Mutating a nanobody against the putative Nudix hydrolase NudL

The target was the putative Nudix hydrolase NudL from Ectothiorhodospiraceae.

Target sequence: MTVPVQSCWVRERFAAARMPVRAAIPEDAPLHPAAVLVPLVERPEGLHLILTRRTPHLRAHAGQISFPGGRIEPHDPSSLAAALREAEEEIGLSQTSVELLGSLPEYPTGTGFRIQPWVGLVDPQAHLVPDPVEVDEIFEVPLQYVLDVTNHRPHPVSHGGRRYRLCAIPYRDYYIWGATAAILRDLYRLLADCPEAPETP

Starting nanobody, numbered sequentially rather than by an antibody scheme: EVQLVESGGGLVQPGGSLRLSCVGSGRTSIYYRYGWYRQAPGQEPEFLARIRGNGRTYYADSVKGRFTISRDLAKSTVYLQMDYLKPEDTAVYYCNARGPGFSPEAWGQGTQVTVSS

In silico complex, binder last:
Amino acid sequence: MTVPVQSCWVRERFAAARMPVRAAIPEDAPLHPAAVLVPLVERPEGLHLILTRRTPHLRAHAGQISFPGGRIEPHDPSSLAAALREAEEEIGLSQTSVELLGSLPEYPTGTGFRIQPWVGLVDPQAHLVPDPVEVDEIFEVPLQYVLDVTNHRPHPVSHGGRRYRLCAIPYRDYYIWGATAAILRDLYRLLADCPEAPETP
Amino acid sequence: EVQLVESGGGLVQPGGSLRLSCVGSGRTSIYYRYGWYRQAPGQEPEFLARIRGNGRTYYADSVKGRFTISRDLAKSTVYLQMDYLKPEDTAVYYCNARGPGFSPEAWGQGTQVTVSS
């Protein structure tokens, strides 16, 4: 299903949203708090997601597709502040260029993090500058592409003795998976209000 | 994956200056974000400063204007220049390295700074 996606529609969906409920997935060890910004920008052809490709120099994160974000630091007054700070540091996005829409459910990673996503509308005239040490590329994905479930593929993983069917979203030469795809799946569920959404772990 | 060795601590009089060093090991150490923290006995660690790989810096309000974080890429070393030191700056000072995003972090062993007459 192809849905024309404009900023006014997304604002209305977030204003009326019922947050998707996610059962807590307890870990035996404490999860480190983290936050990401899910940045949406309006283009003439519709809303786009802003994403990053991480630099290939660190083996743990070589070429990984992710939202701007990171650990919540002691000087951050909130998870939202952390998300906005990380976006400014990683892609040069000024906090004053972001209109907050709302949040998505926290996502616990298998690598020991608890990620709080925050969704925001980015001023179309904002100038983005990647931090070349941490970010290889800033790119955009049409939100309409993400909202079309025929672009979602299963990505099976095993964690903690259980098998999960996570989501992957291939786009051009990018392969979006893991926490990023899971968060995009939550965004899809919130915006599409689909009762028959594909199974997630 | 990155190892950190701090040095440069010691005893200094109020109003004095001291420069701490943190040497990072490994060929990937230049991609880490480095920070300085301190901890006095019985207190929680306090963030002081951070420097990113691109040179951008951040400071806690408690030390802004007195402390300066910097780095020497050729030496894989991060510095904390501390000026106008006060007795309340007495603590063990720790260097910290974090990779981008959700990478693991590393801590040094700490170096004692004592500000006393």
């Amino acid at each position: 299903m192809t849905v024309p996606v404009q900023s006014c529609w997304v604002r209305e969906r977030f204003a009326a949203a019922r947050m998707p409920v996610r059962a807590a997935i307890p870990e035996d060890a404490p999860l480190h708090p983290a936050a990401v910004l899910v940045p949406l920008v309006e283009r003439p052809e519709g809303l786009h997601l802003i994403l990053t490709r991480r630099t290939p120099h660190l083996r743990a994160h070589a070429g990984q597709i992710s939202f701007p974000g990171g650990r919540i630091e002691p000087h951050d007054p909130s998870s939202l502040a952390a998300a906005l700070r990380e976006a400014e540091e990683e892609i040069g996005l000024s906090q004053t260029s972001v209109e907050l829409l709302g949040s998505l459910p926290e996502y616990p990673t298998g690598t020991g993090f608890r990620i709080q996503p925050w969704v925001g509308l980015v001023d179309p005239q904002a100038h983005l500058v990647p931090d070349p040490v941490e970010v290889d590329e800033i790119f955009e994905v049409p939100l309409q592409y993400v909202l079309d479930v025929t672009n979602h593929r299963p990505h099976p993983v095993s964690h903690g003795g259980r098998r999960y069917r996570l989501c992957a979203i291939p786009y051009r030469d990018y392969y979006i998976w893991g926490a990023t795809a899971a968060i995009l799946r939550d965004l899809y569920r919130l915006l599409a209000d689909c009762p028959e959404a594909p199974e997630t772990p | 994956e990155v190892q950190l060795v701090e040095s440069g601590g010691g005893l200094v009089q109020p109003g004095g200056s001291l420069r701490l060093s943190c040497v990072g090991s490994g060929r990937t150490s230049i991609y880490y974000r480095y920070g300085w923290y301190r901890q006095a006995p019985g207190q929680e660690p306090e963030f002081l400063a951070r420097i990113r790989g691109n040179g951008r810096t951040y400071y806690a309000d408690s030390v802004k204007g007195r402390f300066t974080i910097s780095r020497d890429l050729a030496k894989s070393t991060v510095y904390l220049q501390m000026d106008y030191l006060k007795p309340e700056d007495t603590a063990v000072y720790y260097c910290n390295a974090r990779g981008p995003g959700f990478s693991p972090e590393a801590w040094g062993q700490g170096t004692q700074v004592t500000v006393s007459s």

All structures and effects on binding below were computational predictions, and none was measured.

The T28K+Y31R mutant's predicted affinity for the target decreased relative to the starting design, which served as the baseline. In the binder's CDR1, Thr28 had rested against target Leu58, and Tyr31 against target His57 and Val133. The mutant could not be placed reliably on the target. Long, positively charged side chains may have suited this partly hydrophobic patch poorly, though neither mutation was tested alone.

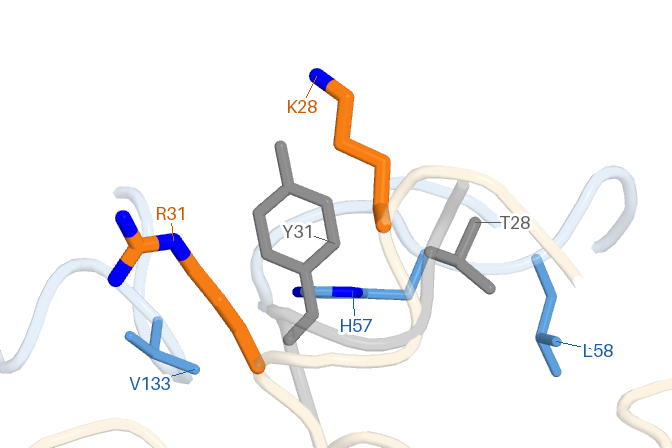
T28K+Y31R with target His57, Leu58 and Val133; in the close-ups, old side chains are gray, new ones orange and target residues blue. Throughout, dashed lines are the polar contacts of just the one model drawn; the discussion ignores those that don't recur across predictions.

With R33Y+G101W, the complex was predicted to be much less stable. Binder Arg33 in CDR1 had formed salt bridges with an acidic cluster on the target: Glu86, Glu89, Glu90 and Glu134. Gly101 in CDR3 had only grazed target Arg54, Gly69 and Gly70. No dependable binding geometry emerged. Tyrosine could not replace arginine's charge and tryptophan may have been too bulky, so either could have been responsible.

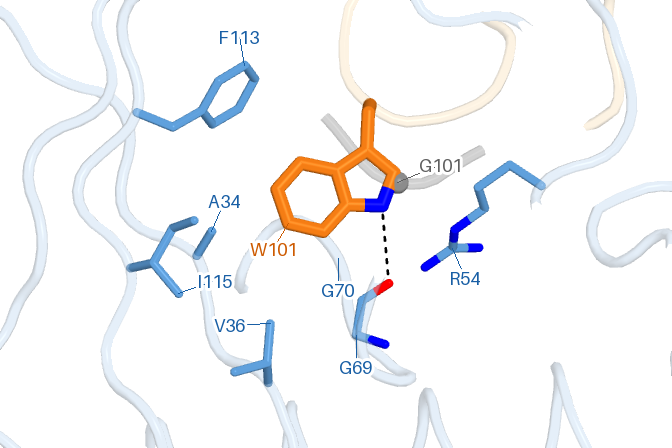
G101W with target Arg54, Gly69, Gly70 and Phe113.

Modelled binding after E105L was far worse than the baseline's. Binder Glu105 in CDR3 had lain against target Arg71 and formed a salt bridge with it. Leucine could not supply that charge pairing, which may have mattered in this design, but the mutant's placement was too uncertain to confirm the cause.

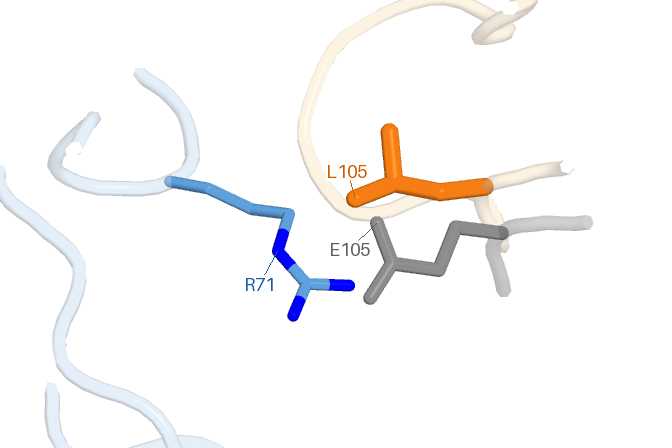
E105L with target Arg71.

For the G101L mutant, binding was expected to be stronger than the baseline's. Where the binder's glycine had made only glancing contact, Leu101 packed against target Arg54, His61 and Ser66, and its backbone hydrogen-bonded to that of target Arg71. The leucine probably filled vacant space and helped seat CDR3. This mutant became the baseline.

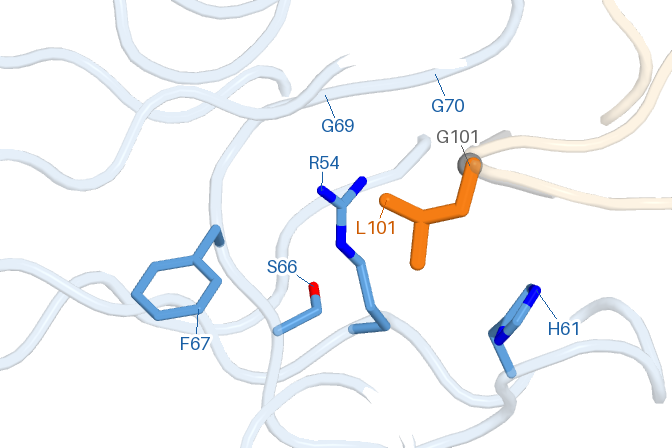
G101L with target Arg54, His61 and Ser66.

R52N+E105Q was predicted to underperform the baseline by a wide margin. Binder Arg52 in CDR2 had formed salt bridges with target Glu86, Glu89, Asp131 and Glu134, while binder Glu105 had paired with target Arg71. Both replacements were neutral amides, and the model found no convincing arrangement for the complex. Removing charge pairing in both loops at once may have been too costly.

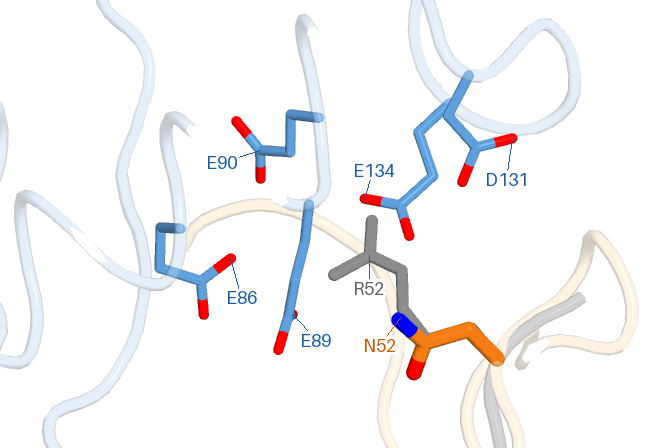
R52N with target Glu86, Glu89, Asp131 and Glu134.

The Y31E+R50L mutant's computed affinity fell sharply. Binder Glu31 kept the tyrosine's contact with target Leu58 but lost His57. In CDR2, Leu50 still touched target Glu73 but could not form the salt bridge that Arg50 had made. Binder Arg33 picked up a bridge to Glu73, while the bridge from binder Arg52 to target Asp131 disappeared. A hydrophobic residue facing a carboxylate was a plausible liability, although its effect could not be separated from that of Y31E.

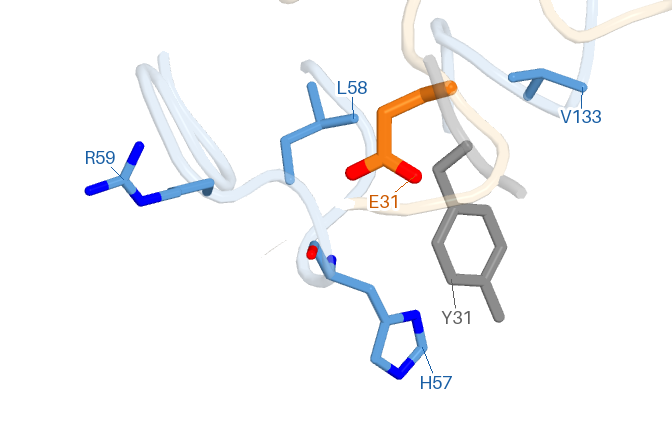
Y31E with target His57, Leu58 and Val133.

Adding G53I+E105D to the binder gave a complex predicted to be far less stable. Gly53 in CDR2 had only brushed target Val133, and Glu105 had bridged to target Arg71. The mutant had no trustworthy modelled position. Isoleucine may have strained a loop that relied on glycine's flexibility, or aspartate may have fitted poorly despite keeping the negative charge.

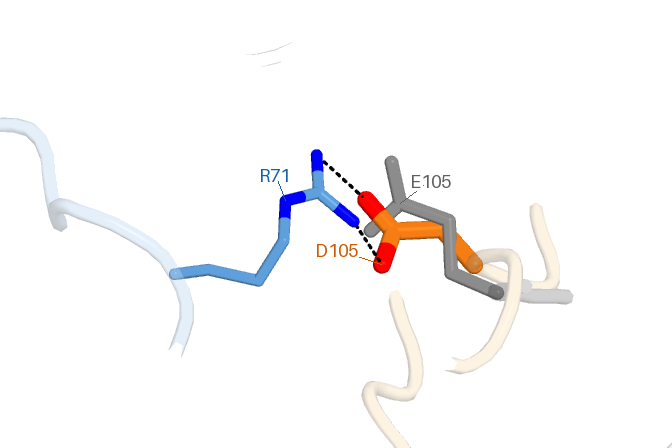
E105D with target Arg71.

Predicted binding after G99L+L101I was much worse than the baseline's. In the binder's CDR3, Leu99 made no more than the faint contact with target Leu58 that glycine had made. Ile101 packed against target Arg54 and Gly69, but lacked leucine's contacts with His61 and Ser66 and its backbone hydrogen bond to Arg71. Binder Tyr31 and Tyr32 also came away from Leu58. Isoleucine branches closer to the backbone than leucine and may have fitted less well, though G99L could have contributed.

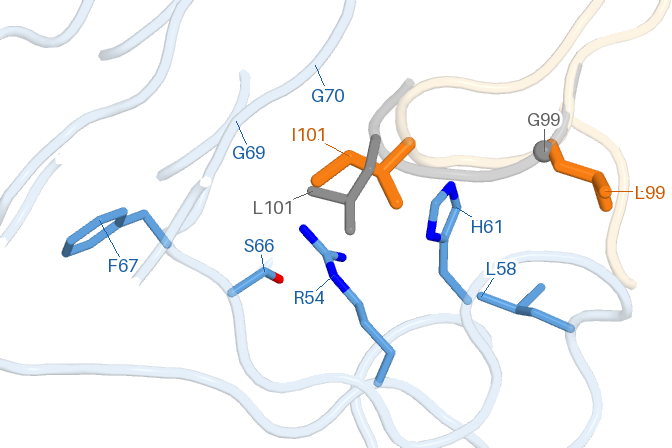
G99L+L101I with target Arg54, Leu58, His61, Ser66 and Gly69.

For R52N+G99E, the expectation was stronger binding than the baseline's. Binder Asn52 gave up arginine's salt bridges and made a hydrogen bond to target Glu89, with which binder Arg33 also gained a salt bridge. Unlike the glycine before it, binder Glu99 packed against target Leu58 and Arg59 and hydrogen-bonded to the backbone of Arg59 and Ala60. This grip on the target loop may have offset the lost charge pairing, but neither mutation was isolated. Both were carried into the new baseline.

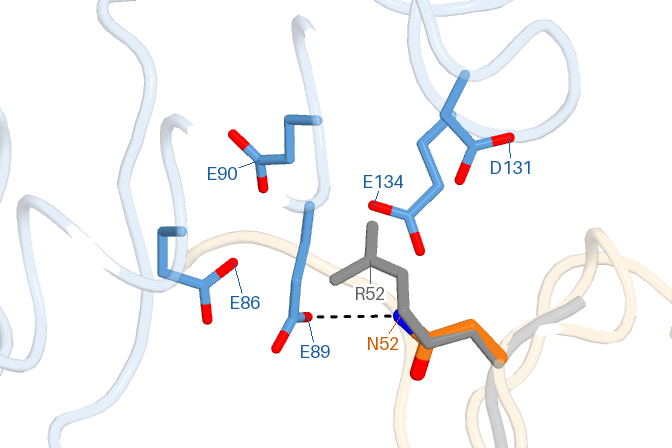
R52N with target Glu86, Glu89, Asp131 and Glu134.

In the predictions, L101G+F102P underperformed the baseline. Returning binder position 101 to glycine removed the leucine's packing and its backbone hydrogen bond. Phe102 in CDR3 had nestled among target Ala34, Val36, His61, Gly70, Phe113 and Ile115, with a backbone hydrogen bond to His61, whereas Pro102 touched only Phe113. A new backbone hydrogen bond from binder Pro100 to target Arg54 apparently did not make up for leaving this largely hydrophobic pocket underfilled.

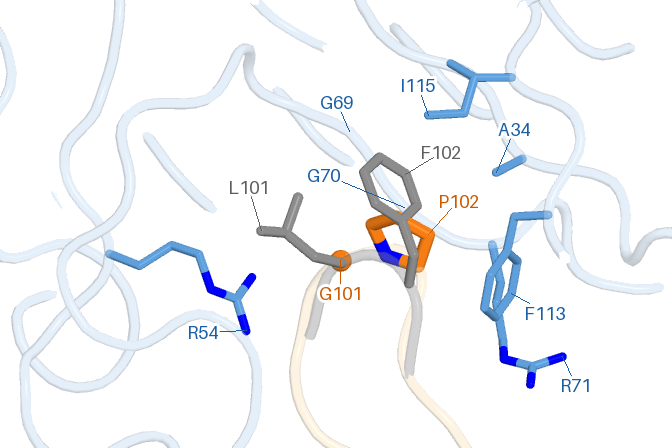
L101G+F102P with target Ala34, Arg54, Phe113 and Ile115.

The L101E mutant's predicted affinity decreased greatly. Binder Glu101 formed a salt bridge with target Arg54, but lost leucine's packing on His61 and Ser66 and the backbone hydrogen bond to Arg71. The neighbouring binder Phe102 also lost its hold on His61. The site therefore seemed to value leucine's shape and nonpolar surface above an opposite charge for Arg54.

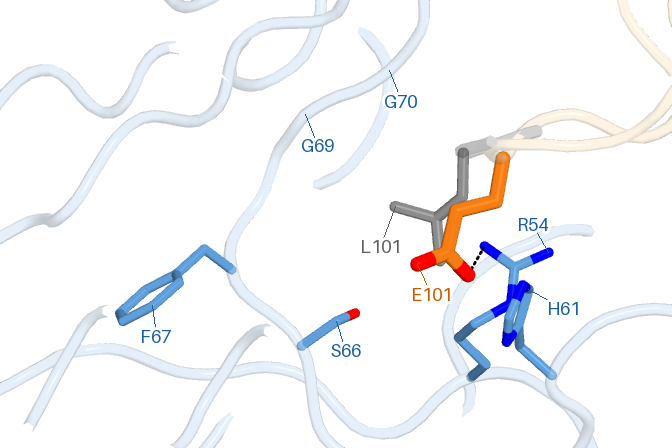
L101E with target Arg54, His61 and Ser66.

With R50M+L101I, the modelled complex was much less stable. Binder Arg50 had bridged to target Glu73 and Glu89, and Leu101 had sat against target Arg54, His61 and Ser66. The mutant's orientation on the target remained unresolved. The result echoed the earlier losses with R50L and L101I, but those had also come in pairs, so neither position could be blamed alone.

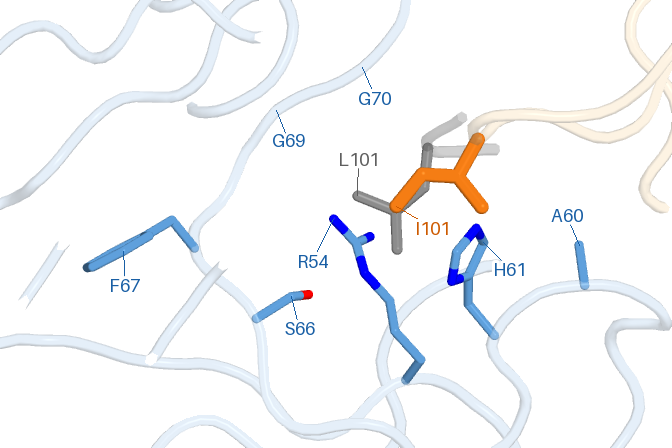
L101I with target Arg54, His61 and Ser66.

Computed binding after Y31S+R98D fell well below the baseline's. Binder Tyr31 had contacted target His57 and Val133. Arg98 in CDR3 had formed a salt bridge with target Glu73, despite lying against the similarly charged Arg71. No reliable complex was obtained. Aspartate might have been repelled by Glu73, although the simultaneous loss of the tyrosine ring left the cause open.

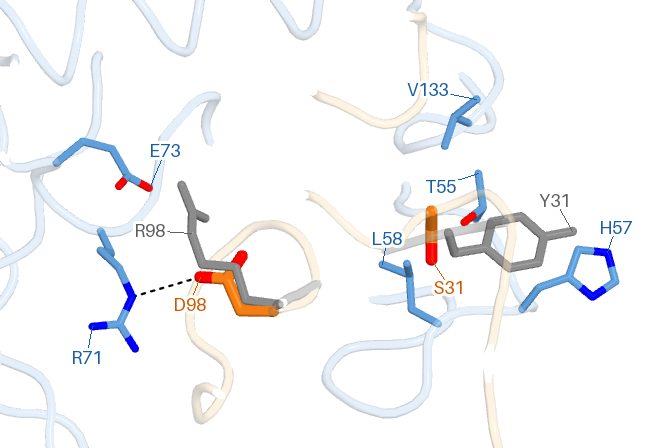
Y31S+R98D with target His57, Arg71, Glu73 and Val133.

The P100F mutant was expected to bind far more weakly than the baseline. Binder Pro100 in CDR3 had packed against target Leu58 and Glu134, and with phenylalanine there the model could not settle on a credible complex. Proline's compact ring restricts the backbone and may have held the neighbouring Glu99, Leu101 and Phe102 in place. Phenylalanine may also simply have been too large.

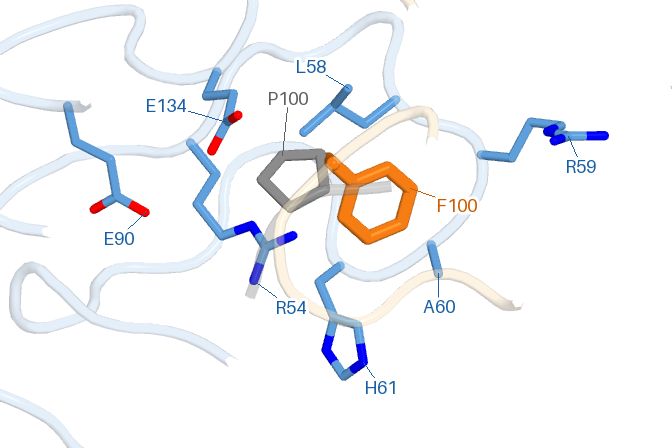
P100F with target Leu58 and Glu134.

R27V was predicted to perform about like the baseline. Binder Arg27 in CDR1 had packed against target Arg59, bringing like charges close together. Val27 kept the packing without the charge. The lack of a clear gain suggested that the repulsion cost little, and the baseline retained Arg27.

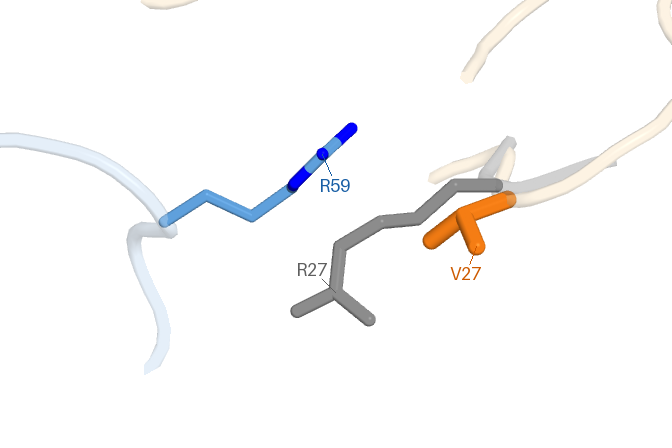
R27V with target Arg59.

The E105I mutant's predicted affinity was roughly maintained. Binder Ile105 packed against target Arg71 without the glutamate's salt bridge, so that bridge appeared dispensable here. This contrasted with the large loss from E105L in the starting design. The improved CDR3 anchoring acquired since then might explain the difference, as might the side chains' different shapes. The mutation was not kept.

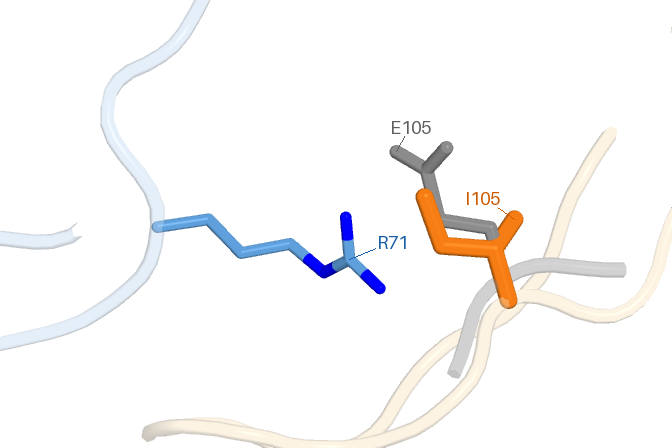
E105I with target Arg71.

Once the binder acquired Y31A+E105Q, the complex was predicted to be more stable. Ala31 only skimmed target His57 and Val133, where the tyrosine had packed, and the adjacent binder Ile30 now rested on His57. Gln105 stayed against target Arg71 without a salt bridge, and binder Glu1 lost its bridge to target Arg59. These contacts did not readily explain the gain. E105Q had earlier fared badly alongside R52N, before Glu99 was present, which suggested that its effect depended on context. Both mutations entered the baseline.

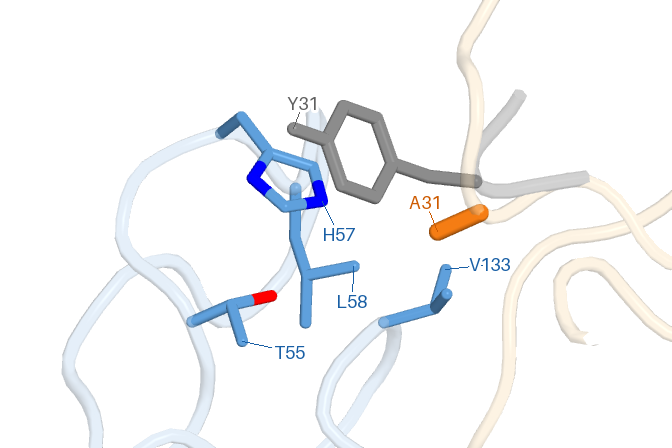
Y31A with target His57, Leu58 and Val133.

Modelled binding after N54D+R56K was far worse than the baseline's. In the binder's CDR2, Asn54 had hydrogen-bonded to target Asp131, whereas Asp54 put a negative charge beside that carboxylate. Arg56 had formed a salt bridge with target Glu88, but Lys56 made no lasting contact. The binder shifted, separating its Ile30 from target His57 and its Phe102 from target His61. Repulsion and the lost bridge probably both contributed, conservative as the substitutions looked.

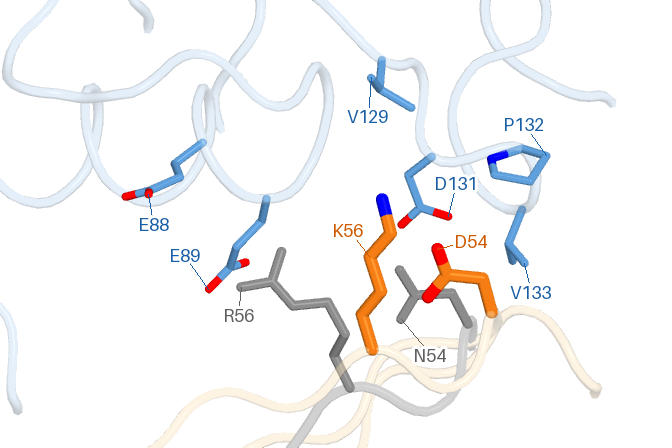
N54D+R56K with target Glu88 and Asp131.

The best design overall carried Y31A+R52N+G99E+G101L+E105Q. It was predicted to bind far better than the starting nanobody, and its interface was modelled with confidence.

Final sequence: EVQLVESGGGLVQPGGSLRLSCVGSGRTSIAYRYGWYRQAPGQEPEFLARINGNGRTYYADSVKGRFTISRDLAKSTVYLQMDYLKPEDTAVYYCNAREPLFSPQAWGQGTQVTVSS

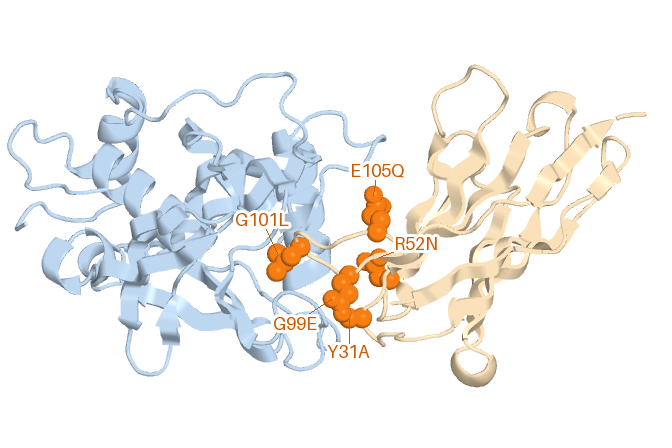
The whole final complex, with the target pale blue, the binder pale orange and side chains that differ from the start shown as orange spheres.

Taken together, the predictions favored a binder anchored through CDR3. Leucine at 101, against target Arg54, His61 and Ser66, gave the only gain traceable to a single mutation. Beside it, the favored residues were an aromatic Phe102 in the pocket lined by target Ala34, Val36, Phe113 and Ile115, a compact Pro100, and Glu99 hydrogen-bonding to the backbone of target Arg59 and Ala60.

The predictions also favored positive charge facing the target's acidic residues: binder Arg33 for Glu86, Glu89, Glu90 and Glu134, Arg50 and Arg98 for Glu73, and Arg56 for Glu88. Neutral hydrogen-bonding residues suited binder positions 52 and 54, facing target Glu89 and Asp131. Evidence for these positions came from paired mutations and was less certain. In the later designs, binder position 27 tolerated valine, 31 could be small, and 105 could pack against target Arg71 without a charge.

The clearest changes to avoid were phenylalanine at binder position 100 and glutamate at 101. Paired mutants also argued against isoleucine at 101, proline at 102, replacing Arg33, Arg50, Arg56 or Arg98, and placing an acidic residue next to target Glu73 or Asp131.